# Mutating a minibinder against an NADPH-dependent FMN reductase-like protein

The target was a bacterial NADPH-dependent FMN reductase-like domain-containing protein.

Target sequence: MKTLILNGSPRINGDTSRLIKKFTEKKIDEYKIVDAYRCNISACLDCRNCWKNNGCSINDEMQEIYKYIQECDNILIASPLYFSELTGKLLDVGSRLQTYFCARFFRNEEPIVKSKKGAVILVGGGDGHIDKAYSTACTLLHHMNCSNIHEVVYSHNTNTRPAINDKNTLMGLNSIYDFFMNNE

Starting binder sequence: NKVKFKLYNASDFFDKISEEALKEAEKVAERLGATYEGKFGFKEEGNIVTISAIYRNPKTGKRYRISVTFKVEVDKKKMELALELIDISVEELN

Backbone model:
């Protein structure tokens, strides 16, 4: 079982990154973490090459991620909320999934054969609205061929309580783990 | 009983489904005296999609998960999304 993890957090020891560490401490066979704030991945440049040709023309770390997306069984998106949305660097990485939209929409091709399970963890300092960020994350997961997406795990009020101390959040992490490990 | 939408951009699939689900959930929420708490979940299994939204009755403090389930059909040639409502369920929360 292979799991791709997209980390939107700018902070190495922030709440989101600690939740990812907690999640990976379970016995997961293989995982790959894309750290949006520390990877060498350009945003989409709108060159439109993928309207006519397979794949993205930008030769950076995203090319390795495309290969892992082909192989992986599960995809987890975990991000703090900035202005009720995913972080900007995570959206830059997500913009590179435009090649999958273009394959399907402009070329009528299926770029990803393996169906996947997806999940989303959102982290907020307060108790704000999450619908916009969750919708964005689900759109990204759907374009990566996640046909079965877990209910959102939202860790809120982290300005007053660390996410790893939130009992409901930890129950949510266990639920995502069980969901990814379920063979049905 | 199907509702149809034209798909123009990458987000239309999720946005149209979630919008329609929340409209259906609101009808049930009105009967419960409950208001939307700004949280929902999304689950897709094959062509079956469920949107689960959290509501709260401000008078009783009771919270509900209202789950709306659609059968989804995508016609790639026409770029059309069709939704057929197949279930609405309510779960009272603690």
């Amino acid at each position: 079982m292979k799991t791709l993890i997209l980390n939107g957090s700018p902070r190495i020891n922030g709440d989101t990154s600690r939740l990812i560490k907690k999640f990976t401490e379970k016995k997961i066979d293989e995982y790959k973490i894309v750290d949006a704030y520390r990877c060498n991945i350009s945003a989409c440049l709108d060159c439109r090459n993928c309207w006519k040709n397979n794949g993205c023309s930008i030769n950076d770390e995203m090319q390795e991620i495309y290969k892992y997306i082909q192989e992986c069984d599960n995809i987890l998106i975990a991000s703090p909320l900035y202005f009720s949305e995913l972080t900007g660097k995570l959206l830059d990485v997500g913009s590179r999934l435009q090649t999958y939209f273009c394959a399907r929409f402009f070329r009528n091709e299926e770029p990803i054969v393996k169906s996947k399970k997806g999940a989303v963890i959102l982290v907020g300092g307060g108790d704000g609205h999450i619908d916009k960020a969750y919708s964005t994350a689900c759109t990204l997961l759907h374009h990566m061929n996640c046909s079965n997406i877990h209910e959102v795990v939202y860790s809120h009020n982290t300005n007053t309580r660390p996410a790893i101390n939130d009992k409901n959040t930890l129950m949510g992490l266990n639920s995502i783990y069980d969901f990814f490990m379920n063979n049905e | 009983n199907k509702v149809k939408f034209k798909l123009y951009n990458a987000s239309d699939f999720f946005d149209k489904i979630s919008e329609e689900a929340l409209k259906e959930a609101e009808k049930v929420a009105e009967r419960l005296g409950a208001t939307y708490e700004g949280k929902f979940g999304f689950k897709e299994e094959g062509n079956i999609v469920t949107i689960s939204a959290i509501y709260r009755n401000p008078k009783t403090g009771k919270r509900y998960r209202i789950s709306v389930t659609f059968k989804v059909e995508v016609d790639k040639k026409k770029m059309e999304l069709a939704l057929e409502l197949i279930d609405i369920s309510v779960e009272e929360l603690n």

All structures and changes in binding described here came from computation, not from measurement.

## 1. D15->E

D15->E, in the binder's first helix, was predicted to diminish binding relative to the starting design. D15 had formed a hydrogen bond with target S135, whereas the mutant could not be placed reliably on the target. Glutamate keeps the charge but adds a methylene, so reach may have mattered here. The starting design remained the current lead.

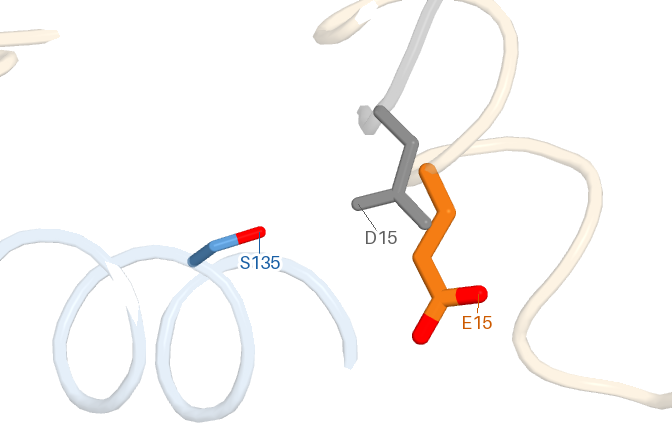
D15->E beside target S135, with the old side chain in gray, the new one in orange and the target in blue. These views use one predicted model apiece and draw its polar contacts as dashes; the text follows the consensus of the predictions, so the two can differ.

## 2. E44->N

On the binder's second strand, E44->N was expected to reduce affinity and was set aside. E44 had hydrogen-bonded to target H142 and rested against target S147. The mutant's binding mode was uncertain, but a shorter, neutral amide may have been a poorer partner for the histidine.

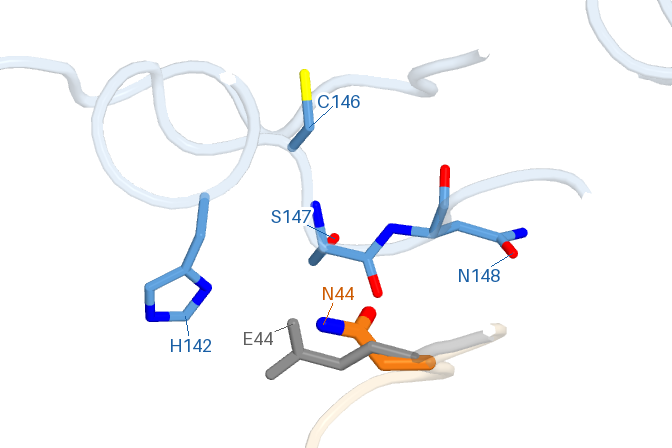
E44->N, with the mutant laid onto the earlier design's pose, near target H142, C146, S147 and N148.

## 3. E44->L

E44->L, at the same binder position, was predicted to diminish binding, leaving the current lead unchanged. No dependable complex emerged. Leucine's side chain cannot form hydrogen bonds, so losing the polar link to target H142 was a plausible cause.

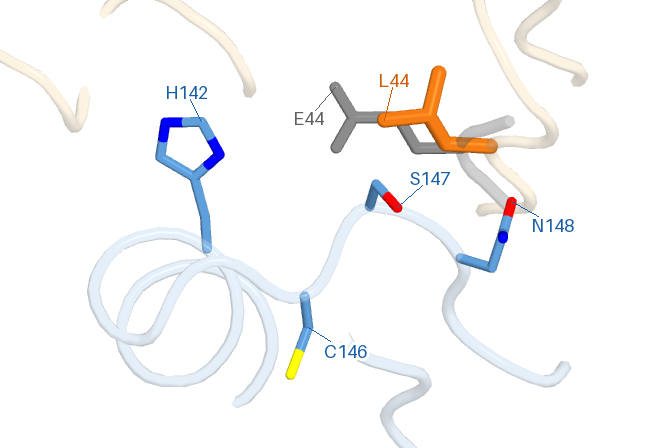
E44->L among target H142, C146, S147 and N148.

## 4. G38->L

The binder loop mutation G38->L was predicted to leave binding about the same and was not kept. G38 had only grazed target I130 and D131. The leucine's position against the target remained unclear, so the contacts did not explain the result.

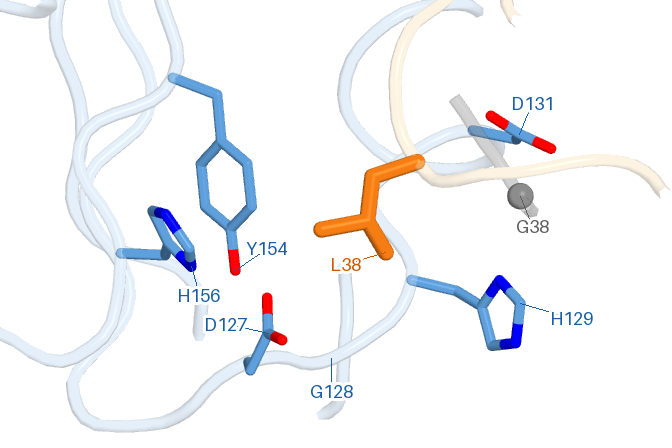
G38->L with target D127, G128, H129, D131, Y154 and H156.

## 5. A10->P

A10->P, in the loop just before the binder's first helix, was predicted to boost binding, and this mutant became the current lead. Alanine had packed against target F101 and H143, with a backbone hydrogen bond to H143. Proline kept that bond and the F101 contact but no longer packed against H143. Since it gained no partner, the benefit may have come from its ring holding the loop in a suitable shape.

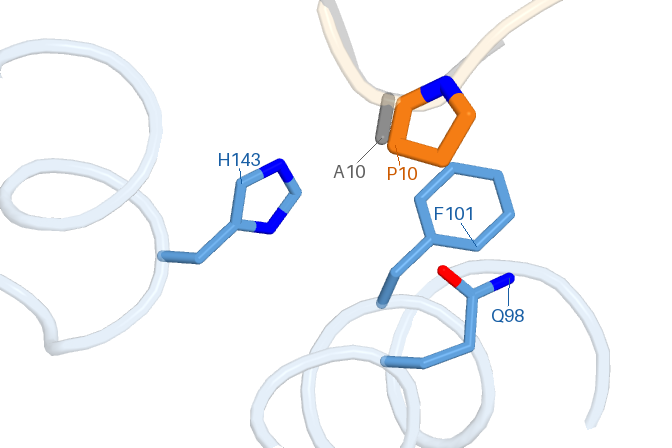
A10->P alongside target Q98, F101 and H143.

## 6. Y8->E

Y8->E, in a binder loop, was expected to reduce affinity relative to the new lead and was dropped. Neither tyrosine nor glutamate touched the target consistently, so direct contacts offered no explanation. An effect on the loop's own shape or charge was possible.

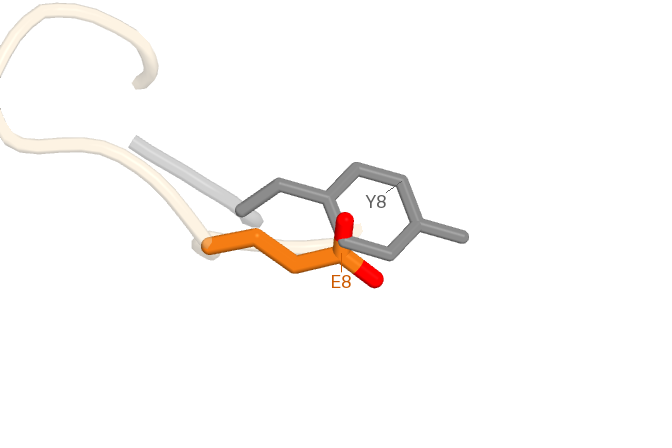
Y8->E, with no target residue close enough to be drawn.

## 7. E44->A

Trimming the binder's second strand with E44->A was predicted to diminish binding. In the current lead, E44 hydrogen-bonded to target H142 and paired backbone to backbone with target S147; alanine merely leaned on S147. Elsewhere, binder F42, I54 and K76 lost their respective contacts with target H142, E151 and N108. With asparagine and leucine also disfavored, glutamate seemed to help seat the wider interface, and it was retained.

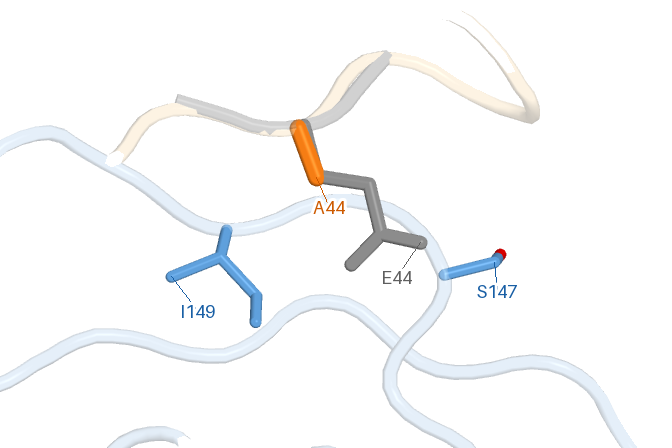
E44->A, with the old binder laid onto the new pose, beside target S147 and I149.

## 8. F42->L

F42->L, also on the binder's second strand, was expected to reduce affinity sharply and was discarded. F42 had nestled against target H142, S147 and I149 while sharing a backbone hydrogen bond with I149. The mutant had no trustworthy placement. Leucine is hydrophobic too, which suggested that the ring's size and flat shape mattered.

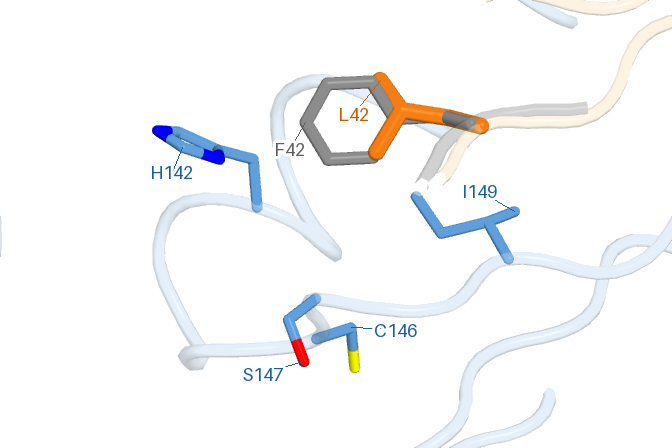
F42->L amid target H142, C146, S147 and I149.

## 9. R65->H

On the binder's fourth strand, R65->H was predicted to diminish binding greatly, so arginine stayed. R65 had formed a salt bridge with target E151. The mutant's contacts could not be established, but histidine, being shorter and mostly uncharged at neutral pH, was unlikely to reproduce that pairing.

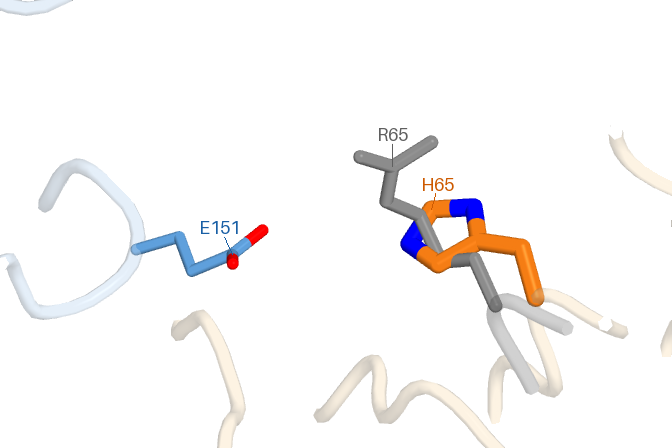
R65->H shown with target E151.

## 10. F14->H

F14->H, in the binder's first helix, was expected to reduce affinity substantially and was not adopted. F14 had lain against target C138, and the mutant's orientation was unresolved. Histidine preserves a ring but is smaller and more polar, probably a poor match for the fairly nonpolar cysteine.

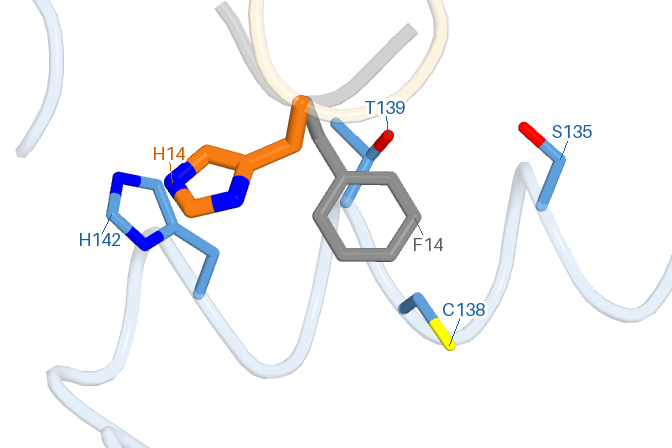
F14->H near target S135, C138, T139 and H142.

## 11. F42->H

The binder mutation F42->H was predicted to diminish binding severely, and the current lead stood. No reliable arrangement replaced the packing of F42 against target H142, S147 and I149. Taken with the leucine mutant, this suggested that neither a ring nor hydrophobicity alone sufficed, and phenylalanine supplied both.

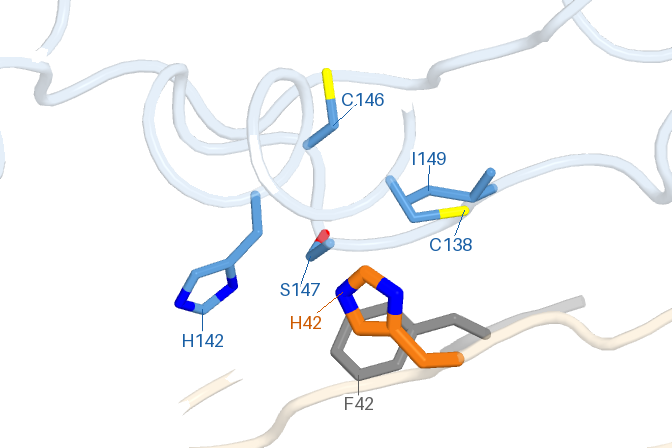
F42->H with target C138, H142, C146, S147 and I149.

## 12. K76->I

In a binder loop, K76->I was expected to reduce affinity by a wide margin and was rejected. K76 had hydrogen-bonded to target N108 and to the backbone of target R104. The mutant complex was too uncertain to interpret, although a short, branched hydrocarbon presumably could not replace lysine's reach and hydrogen-bonding tip.

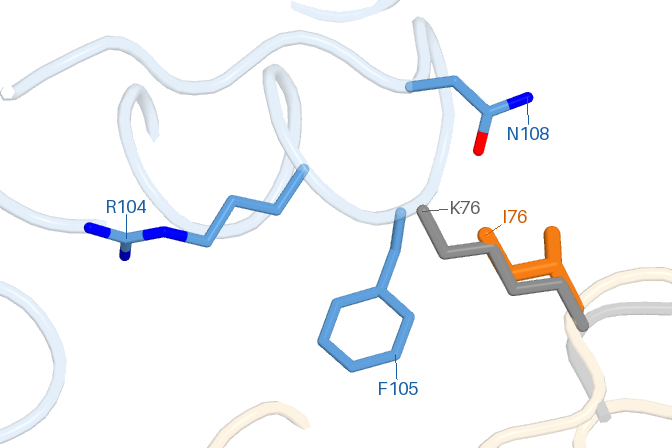
K76->I beside target R104, F105 and N108.

## 13. P10->W

P10->W, ahead of the binder's first helix, was predicted to diminish binding strongly, so proline was carried forward. P10 had touched target F101 and made a backbone hydrogen bond to target H143; the mutant found no well-defined fit. Tryptophan is much bulkier than alanine or proline and may have crowded the site while also freeing the backbone.

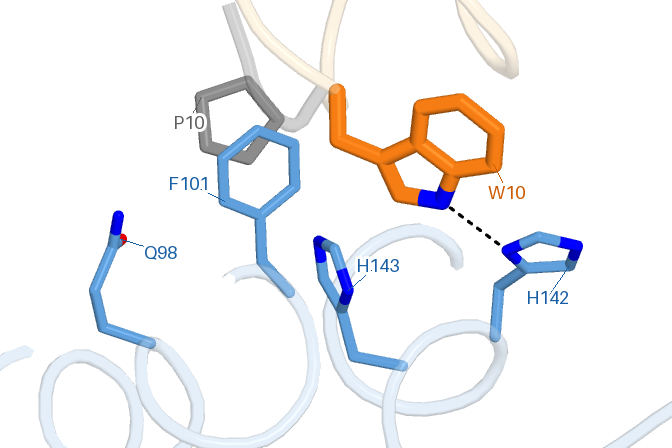
P10->W among target Q98, F101, H142 and H143.

## 14. F40->L

F40->L, on the binder's second strand, was expected to reduce affinity steeply and went no further. F40 had packed against target Y134 and made a backbone hydrogen bond to it. Where the mutant would sit was unclear. Leucine has the same backbone groups, so the lost contact between aromatic rings was the likelier cause.

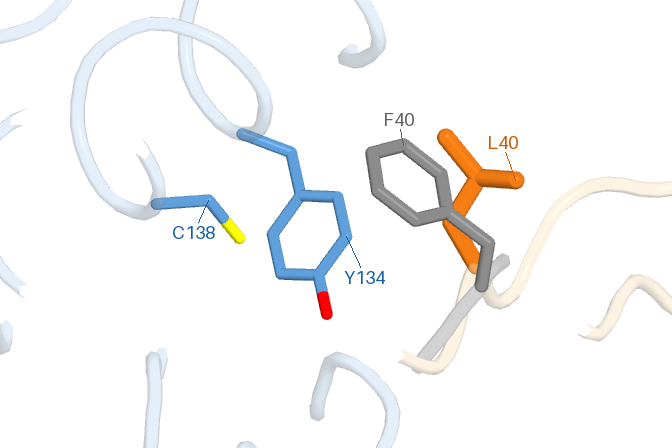
F40->L next to target Y134 and C138.

## 15. D15->M

Back in the binder's first helix, D15->M was predicted to diminish binding greatly and was left out. The mutant gave no credible complex, and methionine is a poor substitute for aspartate in a hydrogen bond with target S135. Together with the glutamate result, this pointed to a preference for a short, polar side chain.

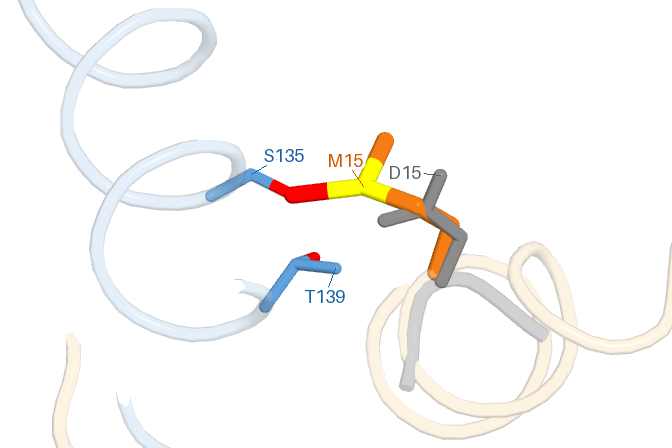
D15->M near target S135 and T139.

## 16. I54->Y

I54->Y, on the binder's third strand, was predicted to boost binding greatly, and the mutant became the current lead, with P10 retained. Isoleucine had only packed against target E151; tyrosine both packed against it and hydrogen-bonded to it. Binder K39 shifted from target V152 to E151, while the salt bridge from binder R65 to E151 disappeared. A ring tipped with a hydroxyl may have suited the glutamate well enough to outweigh that loss.

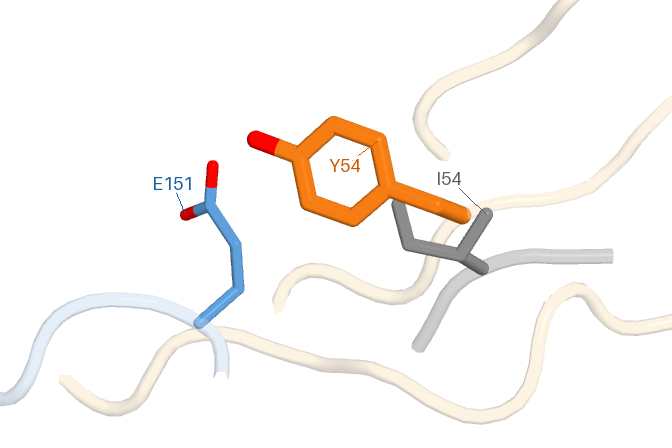
I54->Y shown with target E151.

## 17. K39->G

K39->G, on the binder's second strand, was expected to reduce affinity sharply, so lysine was kept. K39 had rested against target E151, whereas glycine only brushed target I130, D131, Y134 and V152. Binder S11 also lost contact with target T139. Removing the side chain probably cost packing, and glycine's flexibility may have loosened the strand.

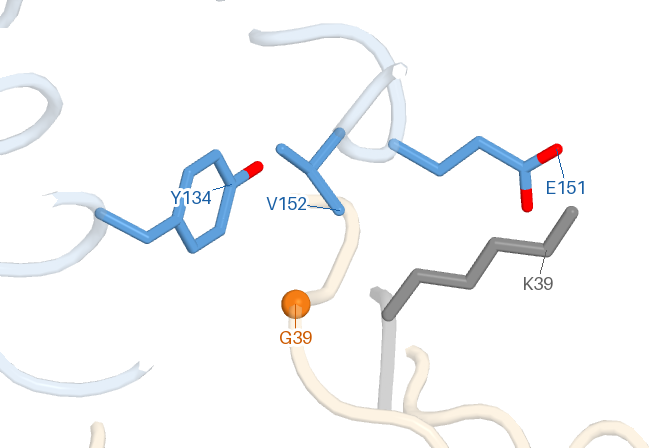
K39->G alongside target Y134, E151 and V152.

## 18. G41->F

G41->F, on the same binder strand, was expected to enhance affinity and was incorporated into the current lead. Glycine had scarcely reached target I149, H150 and E151, but phenylalanine packed against target I149, H150 and F179. Binder F14 also gained contact with target H142, and binder K76 with target F105. The ring appeared to cover a largely hydrophobic patch that glycine had left open.

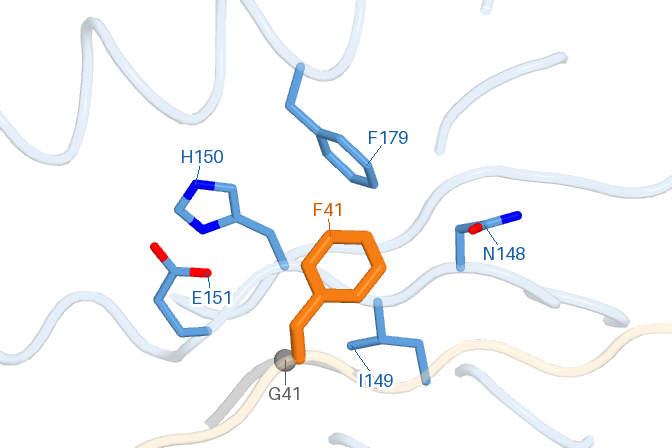
G41->F amid target N148, I149, H150, E151 and F179.

## The best design

The best design combined A10->P, I54->Y and G41->F, which together were predicted to boost binding greatly over the start. Its interface was modelled with confidence.

Final binder sequence: NKVKFKLYNPSDFFDKISEEALKEAEKVAERLGATYEGKFFFKEEGNIVTISAYYRNPKTGKRYRISVTFKVEVDKKKMELALELIDISVEELN

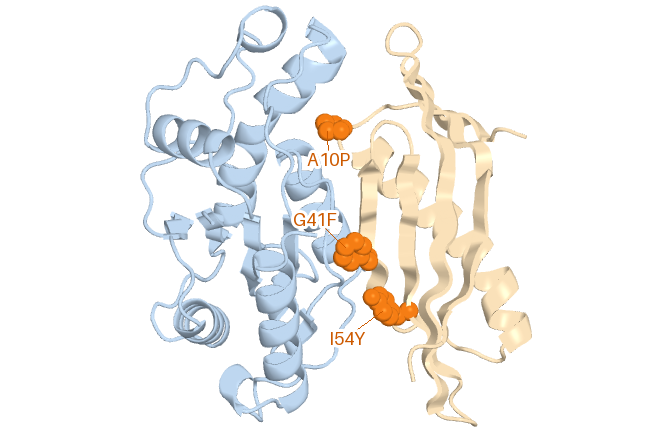
The whole final complex, with the target in pale blue, the binder in pale orange and the side chains that differ from the start as orange spheres.

## What this target wanted from a binder

The predictions favored a second strand rich in aromatic residues, with binder F40 on target Y134, binder F41 on target I149, H150 and F179, and binder F42 on target H142, S147 and I149. Backbone hydrogen bonds joined this strand to target S147 and I149. Binder E44 supplied a polar partner for target H142.

Around target E151, they favored binder K39 and Y54, although the tyrosine kept only its packing in the final model. Arginine was preferred to histidine at binder position 65, a comparison made only before its salt bridge disappeared.

Elsewhere, the preferred binder residues were a compact, rigid P10 against target F101, a nonpolar aromatic F14 against target C138 and H142, a short acidic D15 at target S135, and a long, hydrogen-bonding K76 at target R104 and N108.

The predictions argued against smaller or more polar replacements for binder F14, F40 and F42, and against hydrophobic replacements for binder D15, E44 and K76. They also disfavored tryptophan at binder position 10, glycine at 39 and glutamate at 8. Even the modest mutations D15->E and E44->N were expected to reduce affinity, suggesting that these polar contacts depended on length as well as chemistry.